Designing a minibinder against a Rhodococcus EthD family reductase

The target is an EthD family reductase from Rhodococcus, or possibly one domain of it.

Target sequence: MYRLVAAYNHPEDPEKFLEHYRNVHSKLALKQQGIRNYEWGVCSTPDGSTPPHFLVAVCDWDSKEAMLADMASPEGQQGAADLENFAQAGVSFDFYEITKDI

Starting binder: DEELERALELLIKAFEKFSPRLFFLILRQPVDDIFEEIAEKLGMTPEEVAEAYFGEVPEEGEGVSDVYEAFAKDEEGKKEIIRRLKELLERLRR

Predicted structure:
Amino acid sequence: MYRLVAAYNHPEDPEKFLEHYRNVHSKLALKQQGIRNYEWGVCSTPDGSTPPHFLVAVCDWDSKEAMLADMASPEGQQGAADLENFAQAGVSFDFYEITKDI
Amino acid sequence: DEELERALELLIKAFEKFSPRLFFLILRQPVDDIFEEIAEKLGMTPEEVAEAYFGEVPEEGEGVSDVYEAFAKDEEGKKEIIRRLKELLERLRR
Repeated sequence: MYRLVAAYNHPEDPEKFLEHYRNVHSKLALKQQGIRNYEWGVCSTPDGSTPPHFLVAVCDWDSKEAMLADMASPEGQQGAADLENFAQAGVSFDFYEITKDI
Repeated sequence: DEELERALELLIKAFEKFSPRLFFLILRQPVDDIFEEIAEKLGMTPEEVAEAYFGEVPEEGEGVSDVYEAFAKDEEGKKEIIRRLKELLERLRR
């Protein structure tokens, strides 16, 4: 199982970011045929301080090849291109093979 | 190696569809990982592969993906990167 973690920096307008992410971006991302799991959440801290990132999304594929096949597809391109519409404050991406201990 | 060849083939297809900025924003780490595997297969360093196929080596603190991104800033650079990646794919298939 191959995982992408996307960490979004704090936007100038969090409400506008969430509106677009929830209603547009997440739906575009789910059009990728190889995705096996997709989840996201607005970040918080136990003490109410500002977290390092605003929103984290997690996406899983069966393999690196399955992920690359989605990126090579029209659906992958559409999802990636949409980042320009809401992620102006920046985003980082990490990929790894999942090790499951349970 | 068929898995490595397939990964490079799919990476080229993704590069054809994405703007260079979006491609390296999302796929920088996979690019670097794939090129490390290619270098091992060829008995080379990633820097040696970059020099052989692009005529340039990464600066200190940069990876092969940074060389490719700088080279692909315009339409001519992007076309040239695609051509060289396809040539590398053919090299792996031999």

Nothing here was measured: all structures and outcomes are computed predictions.

Problem: What happens with phenylalanine in place of Leu27 and isoleucine in place of Pro30, both in the binder's second helix?

Solution: Predicted binding is greatly reduced. Leu27 rested against the target's Met67, Met71 and Phe95, and Pro30 against Phe95. The mutant cannot be placed reliably, so crowding by the larger side chains is only a guess.

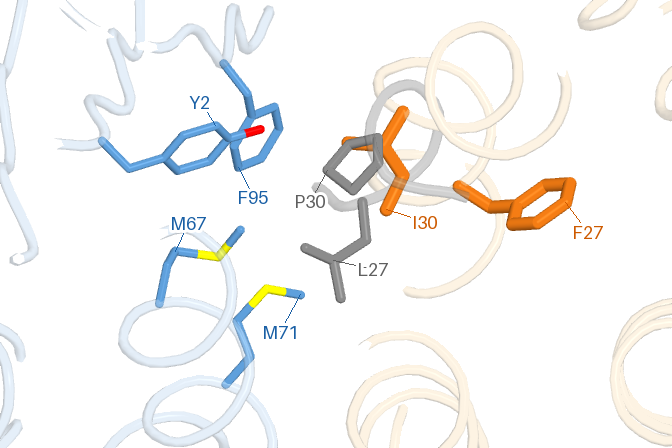
Phenylalanine in place of Leu27 and isoleucine in place of Pro30, with old side chains gray, new ones orange, and target Met67, Met71 and Phe95 blue. Throughout, dashed lines are the polar contacts of just the one model drawn; a bond that most other predictions lack is treated as absent in the text.

Problem: How does the binder fare with glycine in place of Arg6 in its first helix and asparagine in place of Arg21 in its second?

Solution: The modelled interaction gets weaker. The arginines formed salt bridges with the target's Glu65 and Glu84, respectively, and neither replacement keeps a steady contact. Lost charge pairing is a likely cause, and glycine may also loosen the helix.

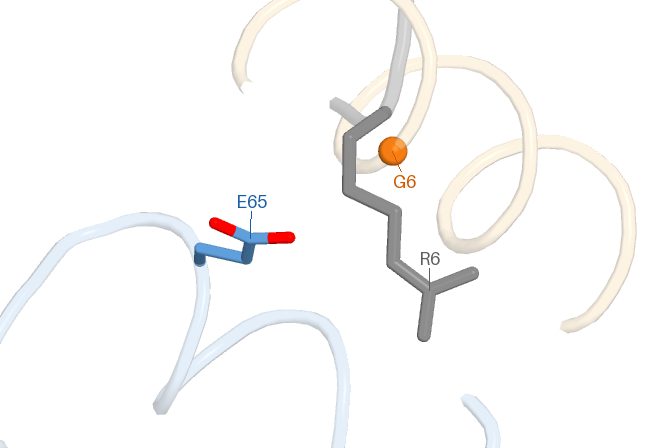
Glycine in place of Arg6, with target Glu65.

Problem: What about valine in place of the binder's Arg6, with isoleucine in place of Leu25 in the second helix?

Solution: This mutant is expected to be a much weaker binder. Ile25 keeps leucine's contact with the target's Phe93, but Val6 only grazes target Glu65, and the binder's Arg21 also loses its salt bridge. These losses may contribute, though they hardly explain so large a drop.

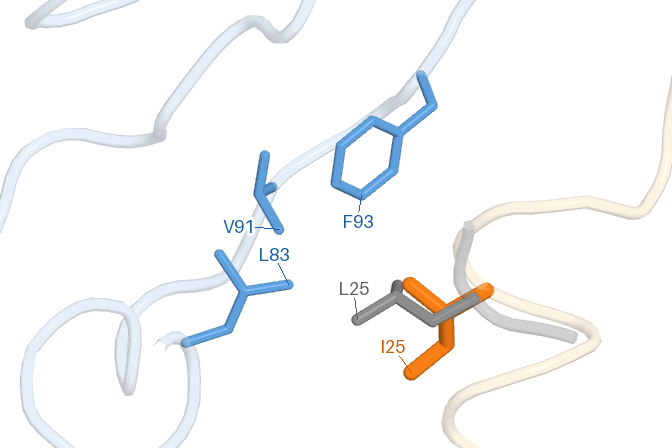
Isoleucine in place of Leu25, with target Leu83, Val91 and Phe93.

Problem: How do histidine in place of Arg6 and methionine in place of Leu25 affect the binder?

Solution: Predicted binding is essentially unchanged. His6 lies against the target's Glu65 without a salt bridge, and Met25 trades target Phe93 for Leu83. The new contacts seem to compensate for the old, and the starting design remains the running best.

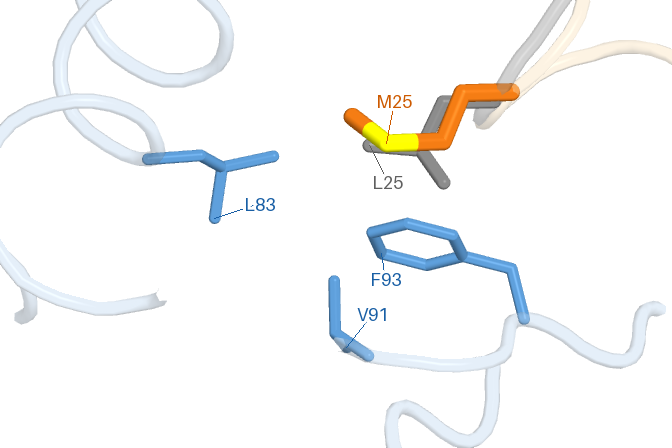
Methionine in place of Leu25, with target Leu83, Val91 and Phe93.

Problem: What follows from tyrosine in place of Phe18, in the loop between the binder's first two helices, and isoleucine in place of Val31 in the second helix?

Solution: The modelled interaction gets stronger, and both edits enter the running best. Like phenylalanine, Tyr18 nestles against the target's Met71, Gln77 and Ala80, but it adds hydrogen bonds to the backbone of Met71 and Gly76. Binder position 31 has no steady contact before or after, so tyrosine's hydroxyl is the likelier cause, although the edits are not tested separately.

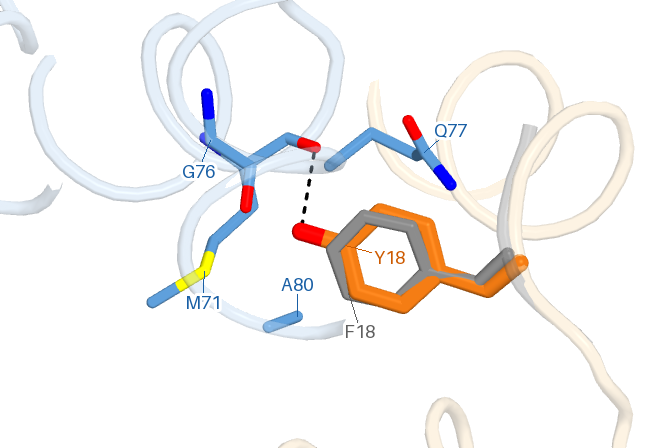
Tyrosine in place of Phe18, with target Met71, Gly76, Gln77 and Ala80.

Problem: What is the effect of arginine in place of Lys17 in the binder's first helix and serine in place of Leu22 in its second?

Solution: The pair is expected to hurt. Lys17 lay against the target's Ala72 and Gln77, while Arg17 hydrogen bonds to the Ala72 backbone and touches Ser73, Pro74 and Gln77. However, Ser22 scarcely reaches leucine's partner, target Ala80, and the binder's Leu27 loses target Met67 and Phe95. The lost nonpolar packing may outweigh the new bond.

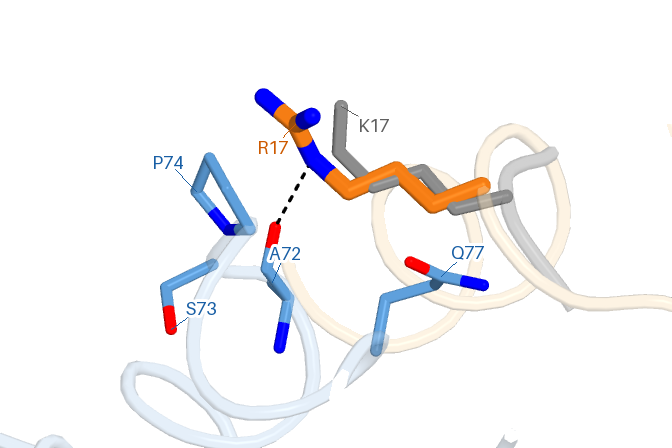
Arginine in place of Lys17, with target Ala72, Ser73, Pro74 and Gln77.

Problem: What if the binder has glutamate in place of Leu25 and arginine in place of Pro30?

Solution: The modelled interaction gets far weaker, and no dependable arrangement of the complex emerges. Leu25 touched the target's Phe93, and Pro30 its Met67 and Phe95. Burying charges against this oily surface is probably costly.

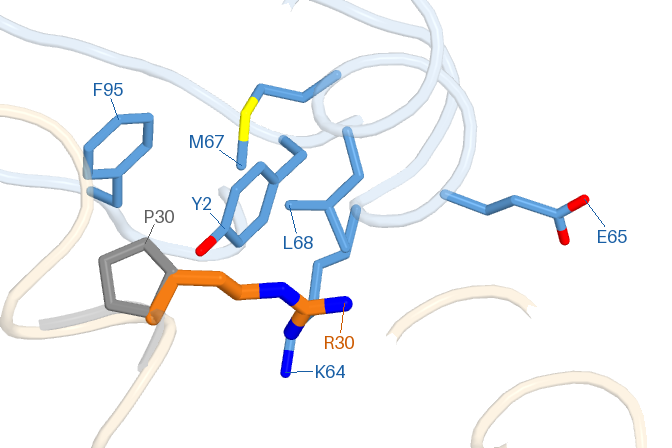
Arginine in place of Pro30, overlaid on the earlier design's pose, with target Met67, Leu68 and Phe95.

Problem: What comes of asparagine in place of Arg6 and serine in place of Ala7, neighbours in the binder's first helix?

Solution: Little difference in binding is predicted, and neither edit is kept. Asn6 replaces the salt bridge to the target's Glu65 with a hydrogen bond, while Ser7, like alanine, only brushes the target. A neutral polar partner for Glu65 appears sufficient.

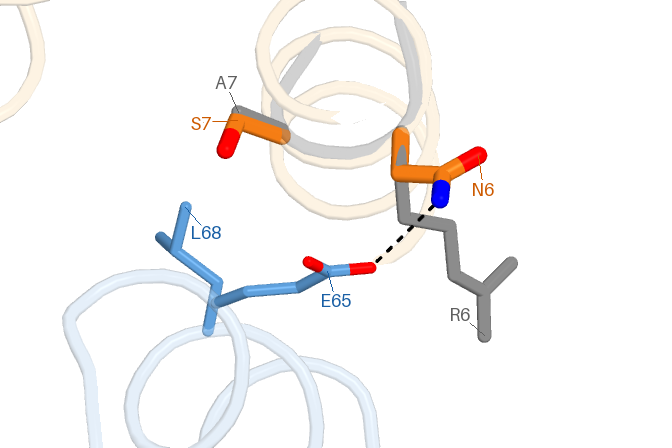
Asparagine in place of Arg6 and serine in place of Ala7, with target Glu65 and Leu68.

Problem: How does the binder respond to phenylalanine in place of Tyr18 and, in the second helix, tyrosine in place of Ile26?

Solution: A much weaker binder is expected. Phe18 gives up the hydrogen bonds to the target's backbone. Ile26 sat among the target's Met71, Ala80, Leu83 and Phe93, whereas Tyr26 reaches Leu4 but loses Ala80 and Leu83. The larger ring may fit this pocket poorly, though both edits could contribute.

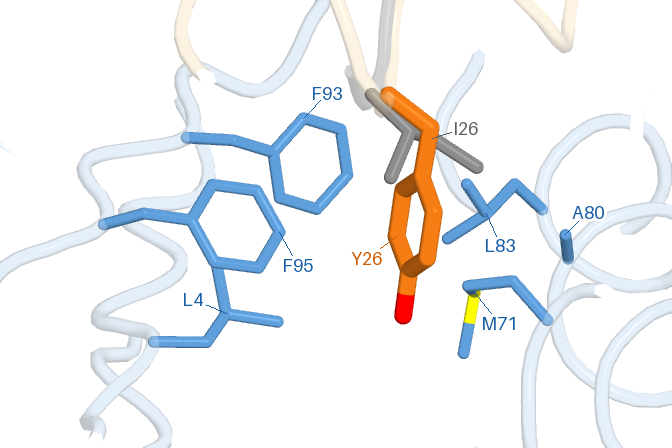
Tyrosine in place of Ile26, with target Leu4, Met71, Ala80, Leu83 and Phe93.

Problem: What do proline in place of Arg6 and serine in place of Ala14 do in the binder's first helix?

Solution: Predicted binding is reduced. Pro6 loses hold of the target's Glu65 and may distort the helix. Ser14 hydrogen bonds to the backbone of target Ala72, where alanine simply packed, but this apparently cannot offset the losses, which include binder Leu27's contact with target Phe95.

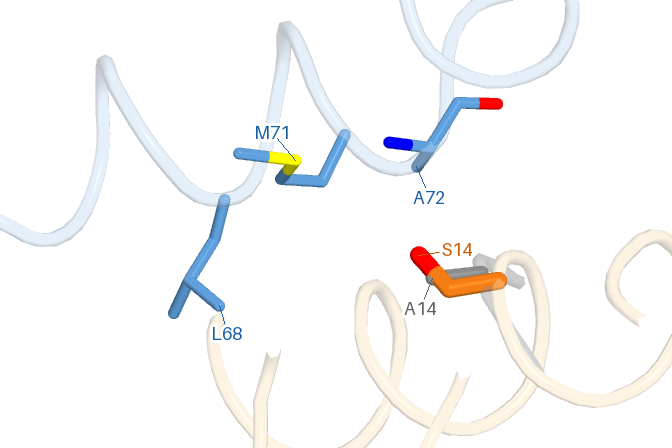
Serine in place of Ala14, with target Leu68, Met71 and Ala72.

Problem: What happens with glycine in place of the binder's Lys17 and arginine in place of Glu36 in its second helix?

Solution: The modelled interaction stays about level, so the running best stands. Gly17 gives up most of lysine's contact with the target's Ala72 and Gln77, and binder position 36 has no steady contact either way. The binder's Lys13 now meets target Ala72 and its Leu22 meets target Leu83, which may compensate.

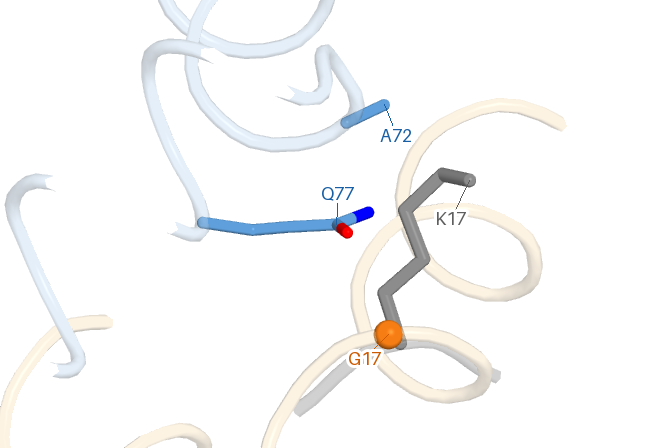
Glycine in place of Lys17, with target Ala72 and Gln77.

Problem: How does a binder with valine in place of Leu22 and tryptophan in place of Ile26 compare?

Solution: These edits are expected to hurt badly. The old side chains both touched the target's Ala80, with Ile26 filling the adjoining pocket. Tryptophan may be too bulky there, but the mutant's position is too uncertain to read its contacts.

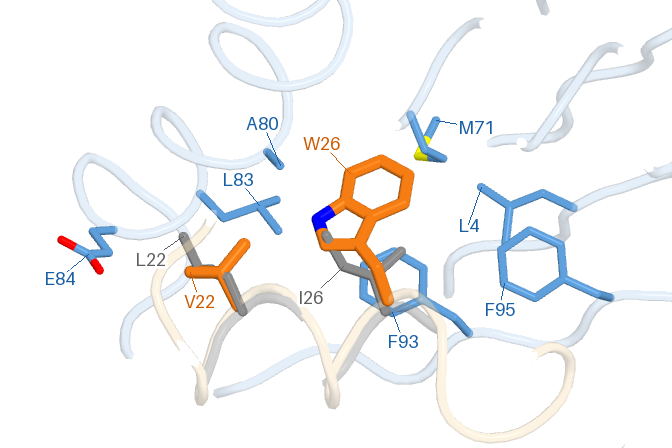
Valine in place of Leu22 and tryptophan in place of Ile26, with target Met71, Ala80, Leu83 and Phe93.

Problem: What if tryptophan in place of the binder's Ile26 comes with asparagine in place of Leu22?

Solution: Predicted binding again falls steeply. Trp26 keeps isoleucine's partners and adds the target's Leu4, but Asn22 only skims target Ala80 and Ala81, and the binder's Leu27 loses target Phe95. The large ring may gain its contacts at its neighbours' expense.

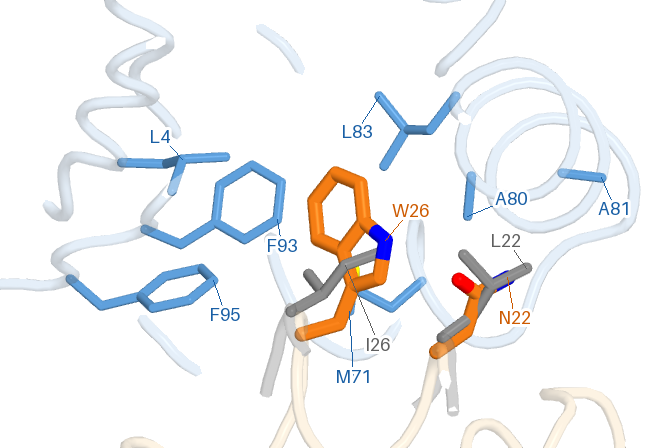
Asparagine in place of Leu22 and tryptophan in place of Ile26, with target Leu4, Met71, Ala80 and Phe93.

Problem: What results from valine in place of the binder's Ala14 and proline in place of Glu75 in its fifth helix?

Solution: This mutant is expected to bind about as well as the running best and is not kept. Val14 adds the target's Met71 to alanine's contact with Ala72, while binder position 75 stays off the interface. Losses elsewhere, including binder Arg21's salt bridge to target Glu84, may cancel the gain.

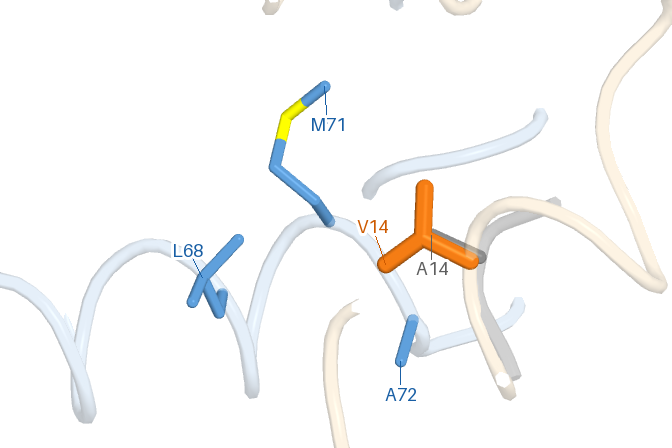
Valine in place of Ala14, with target Leu68, Met71 and Ala72.

Problem: What about lysine in place of Arg6 and phenylalanine in place of Leu25 in the binder?

Solution: The modelled interaction weakens. Phe25 retains the target's Phe93 and adds Val91, but Lys6 makes no lasting contact with target Glu65, and binder Arg21's salt bridge disappears. Keeping the charge does not guarantee keeping the contact, and these losses may outweigh the added packing.

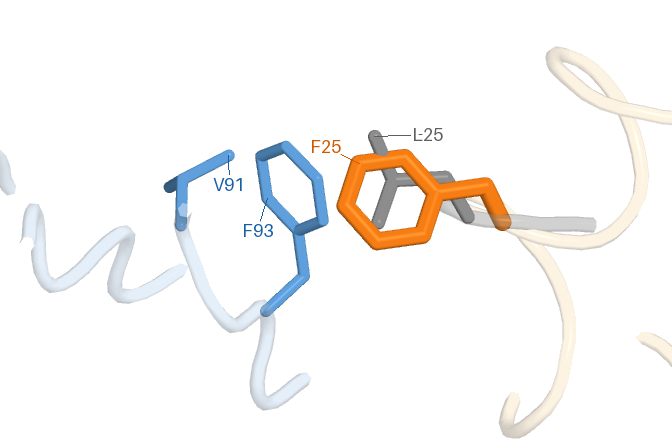
Phenylalanine in place of Leu25, with target Val91 and Phe93.

Problem: How do glutamate in place of Leu10, in the binder's first helix, and phenylalanine in place of Leu22 work out?

Solution: A far weaker binder is predicted, with no trustworthy placement on the target. Leu10 covered the target's Leu68 and Ala69, and Leu22 its Ala80. A charge probably suits the first patch poorly, though the larger ring could also interfere.

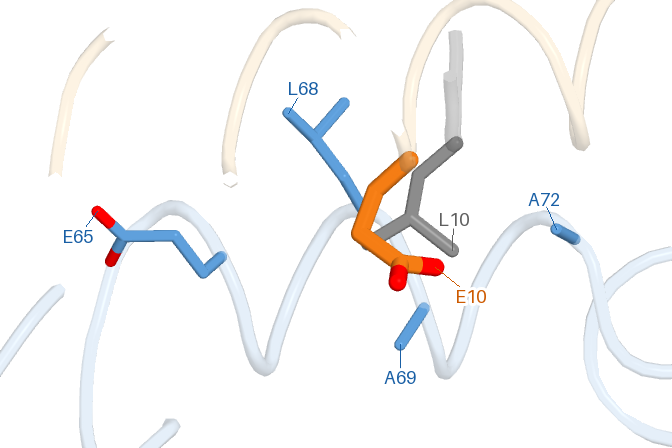
Glutamate in place of Leu10, with target Glu65, Leu68, Ala69 and Ala72.

Problem: What is the effect of isoleucine in place of Ala14 and glutamine in place of Arg94, at the binder's C terminus?

Solution: Predicted binding is improved, and both edits join the running best. Alanine touched only the target's Ala72, whereas Ile14 spans Leu68, Met71 and Ala72. Binder position 94 has no steady contact in either form. Fuller coverage of this nonpolar patch, beyond valine's reach, is the probable explanation, though no mutant isolates it.

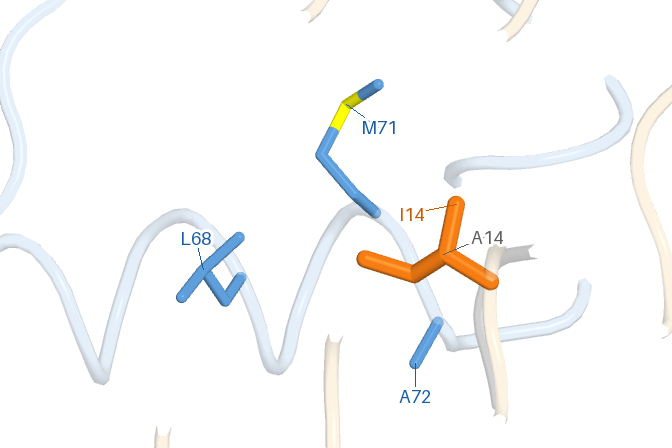
Isoleucine in place of Ala14, with target Leu68, Met71 and Ala72.

Problem: What happens with glycine in place of Lys17 and threonine in place of Asp74, which lies in a binder loop?

Solution: This mutant is expected to be a weaker binder. Lysine's packing against the target's Gln77 gives way to a backbone hydrogen bond, and binder position 74 has no steady contact before or after. Gly17 was tolerated earlier in different company, and the contacts do not explain the difference.

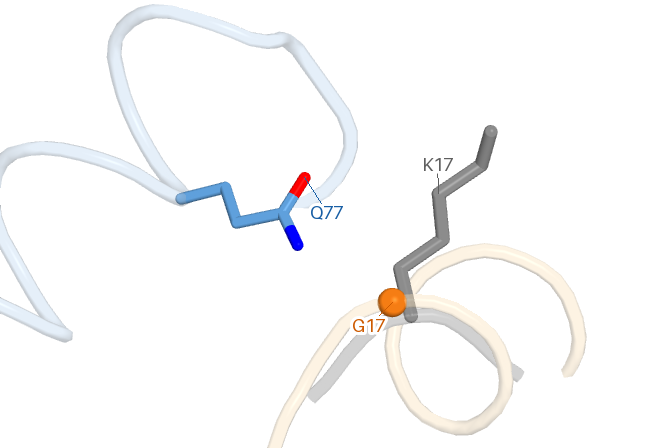
Glycine in place of Lys17, with target Gln77.

The best design overall carries tyrosine in place of Phe18, isoleucine in place of Val31, isoleucine in place of Ala14 and glutamine in place of Arg94. It is expected to be a much stronger binder than the start, and its interface is predicted with confidence.

Final binder: DEELERALELLIKIFEKYSPRLFFLILRQPIDDIFEEIAEKLGMTPEEVAEAYFGEVPEEGEGVSDVYEAFAKDEEGKKEIIRRLKELLERLRQ

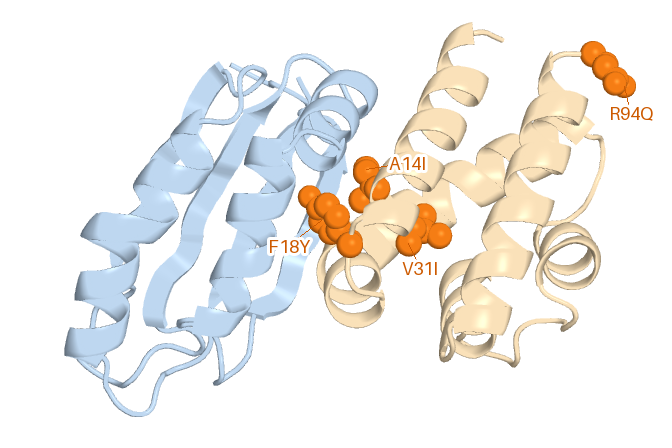
The final complex, with the target pale blue, the binder pale orange and the side chains that differ from the start as orange spheres.

For this target, the predictions favor broad nonpolar packing supported by a few polar contacts. On the binder's first helix, Leu10 and Ile14 cover the target's Leu68, Ala69, Met71 and Ala72. In the loop, Tyr18 combines ring packing with hydrogen bonds to the backbone of target Met71, Gly76 and Gln77. On the second helix, Leu22, Leu25, Ile26, Leu27 and Pro30 supply moderately sized nonpolar side chains for the target's Met67, Met71, Ala80, Leu83, Phe93 and Phe95, while the binder's Gln29 hydrogen bonds to the Phe95 backbone. Binder position 6 does best with a polar side chain that stays on target Glu65, as arginine, histidine and asparagine do.

Since the edits came in pairs, the warnings are inferences. The predictions disfavor charges at binder positions 10, 25 and 30, large aromatic rings at 26 and perhaps 27, and replacing Leu22, particularly with a small polar residue.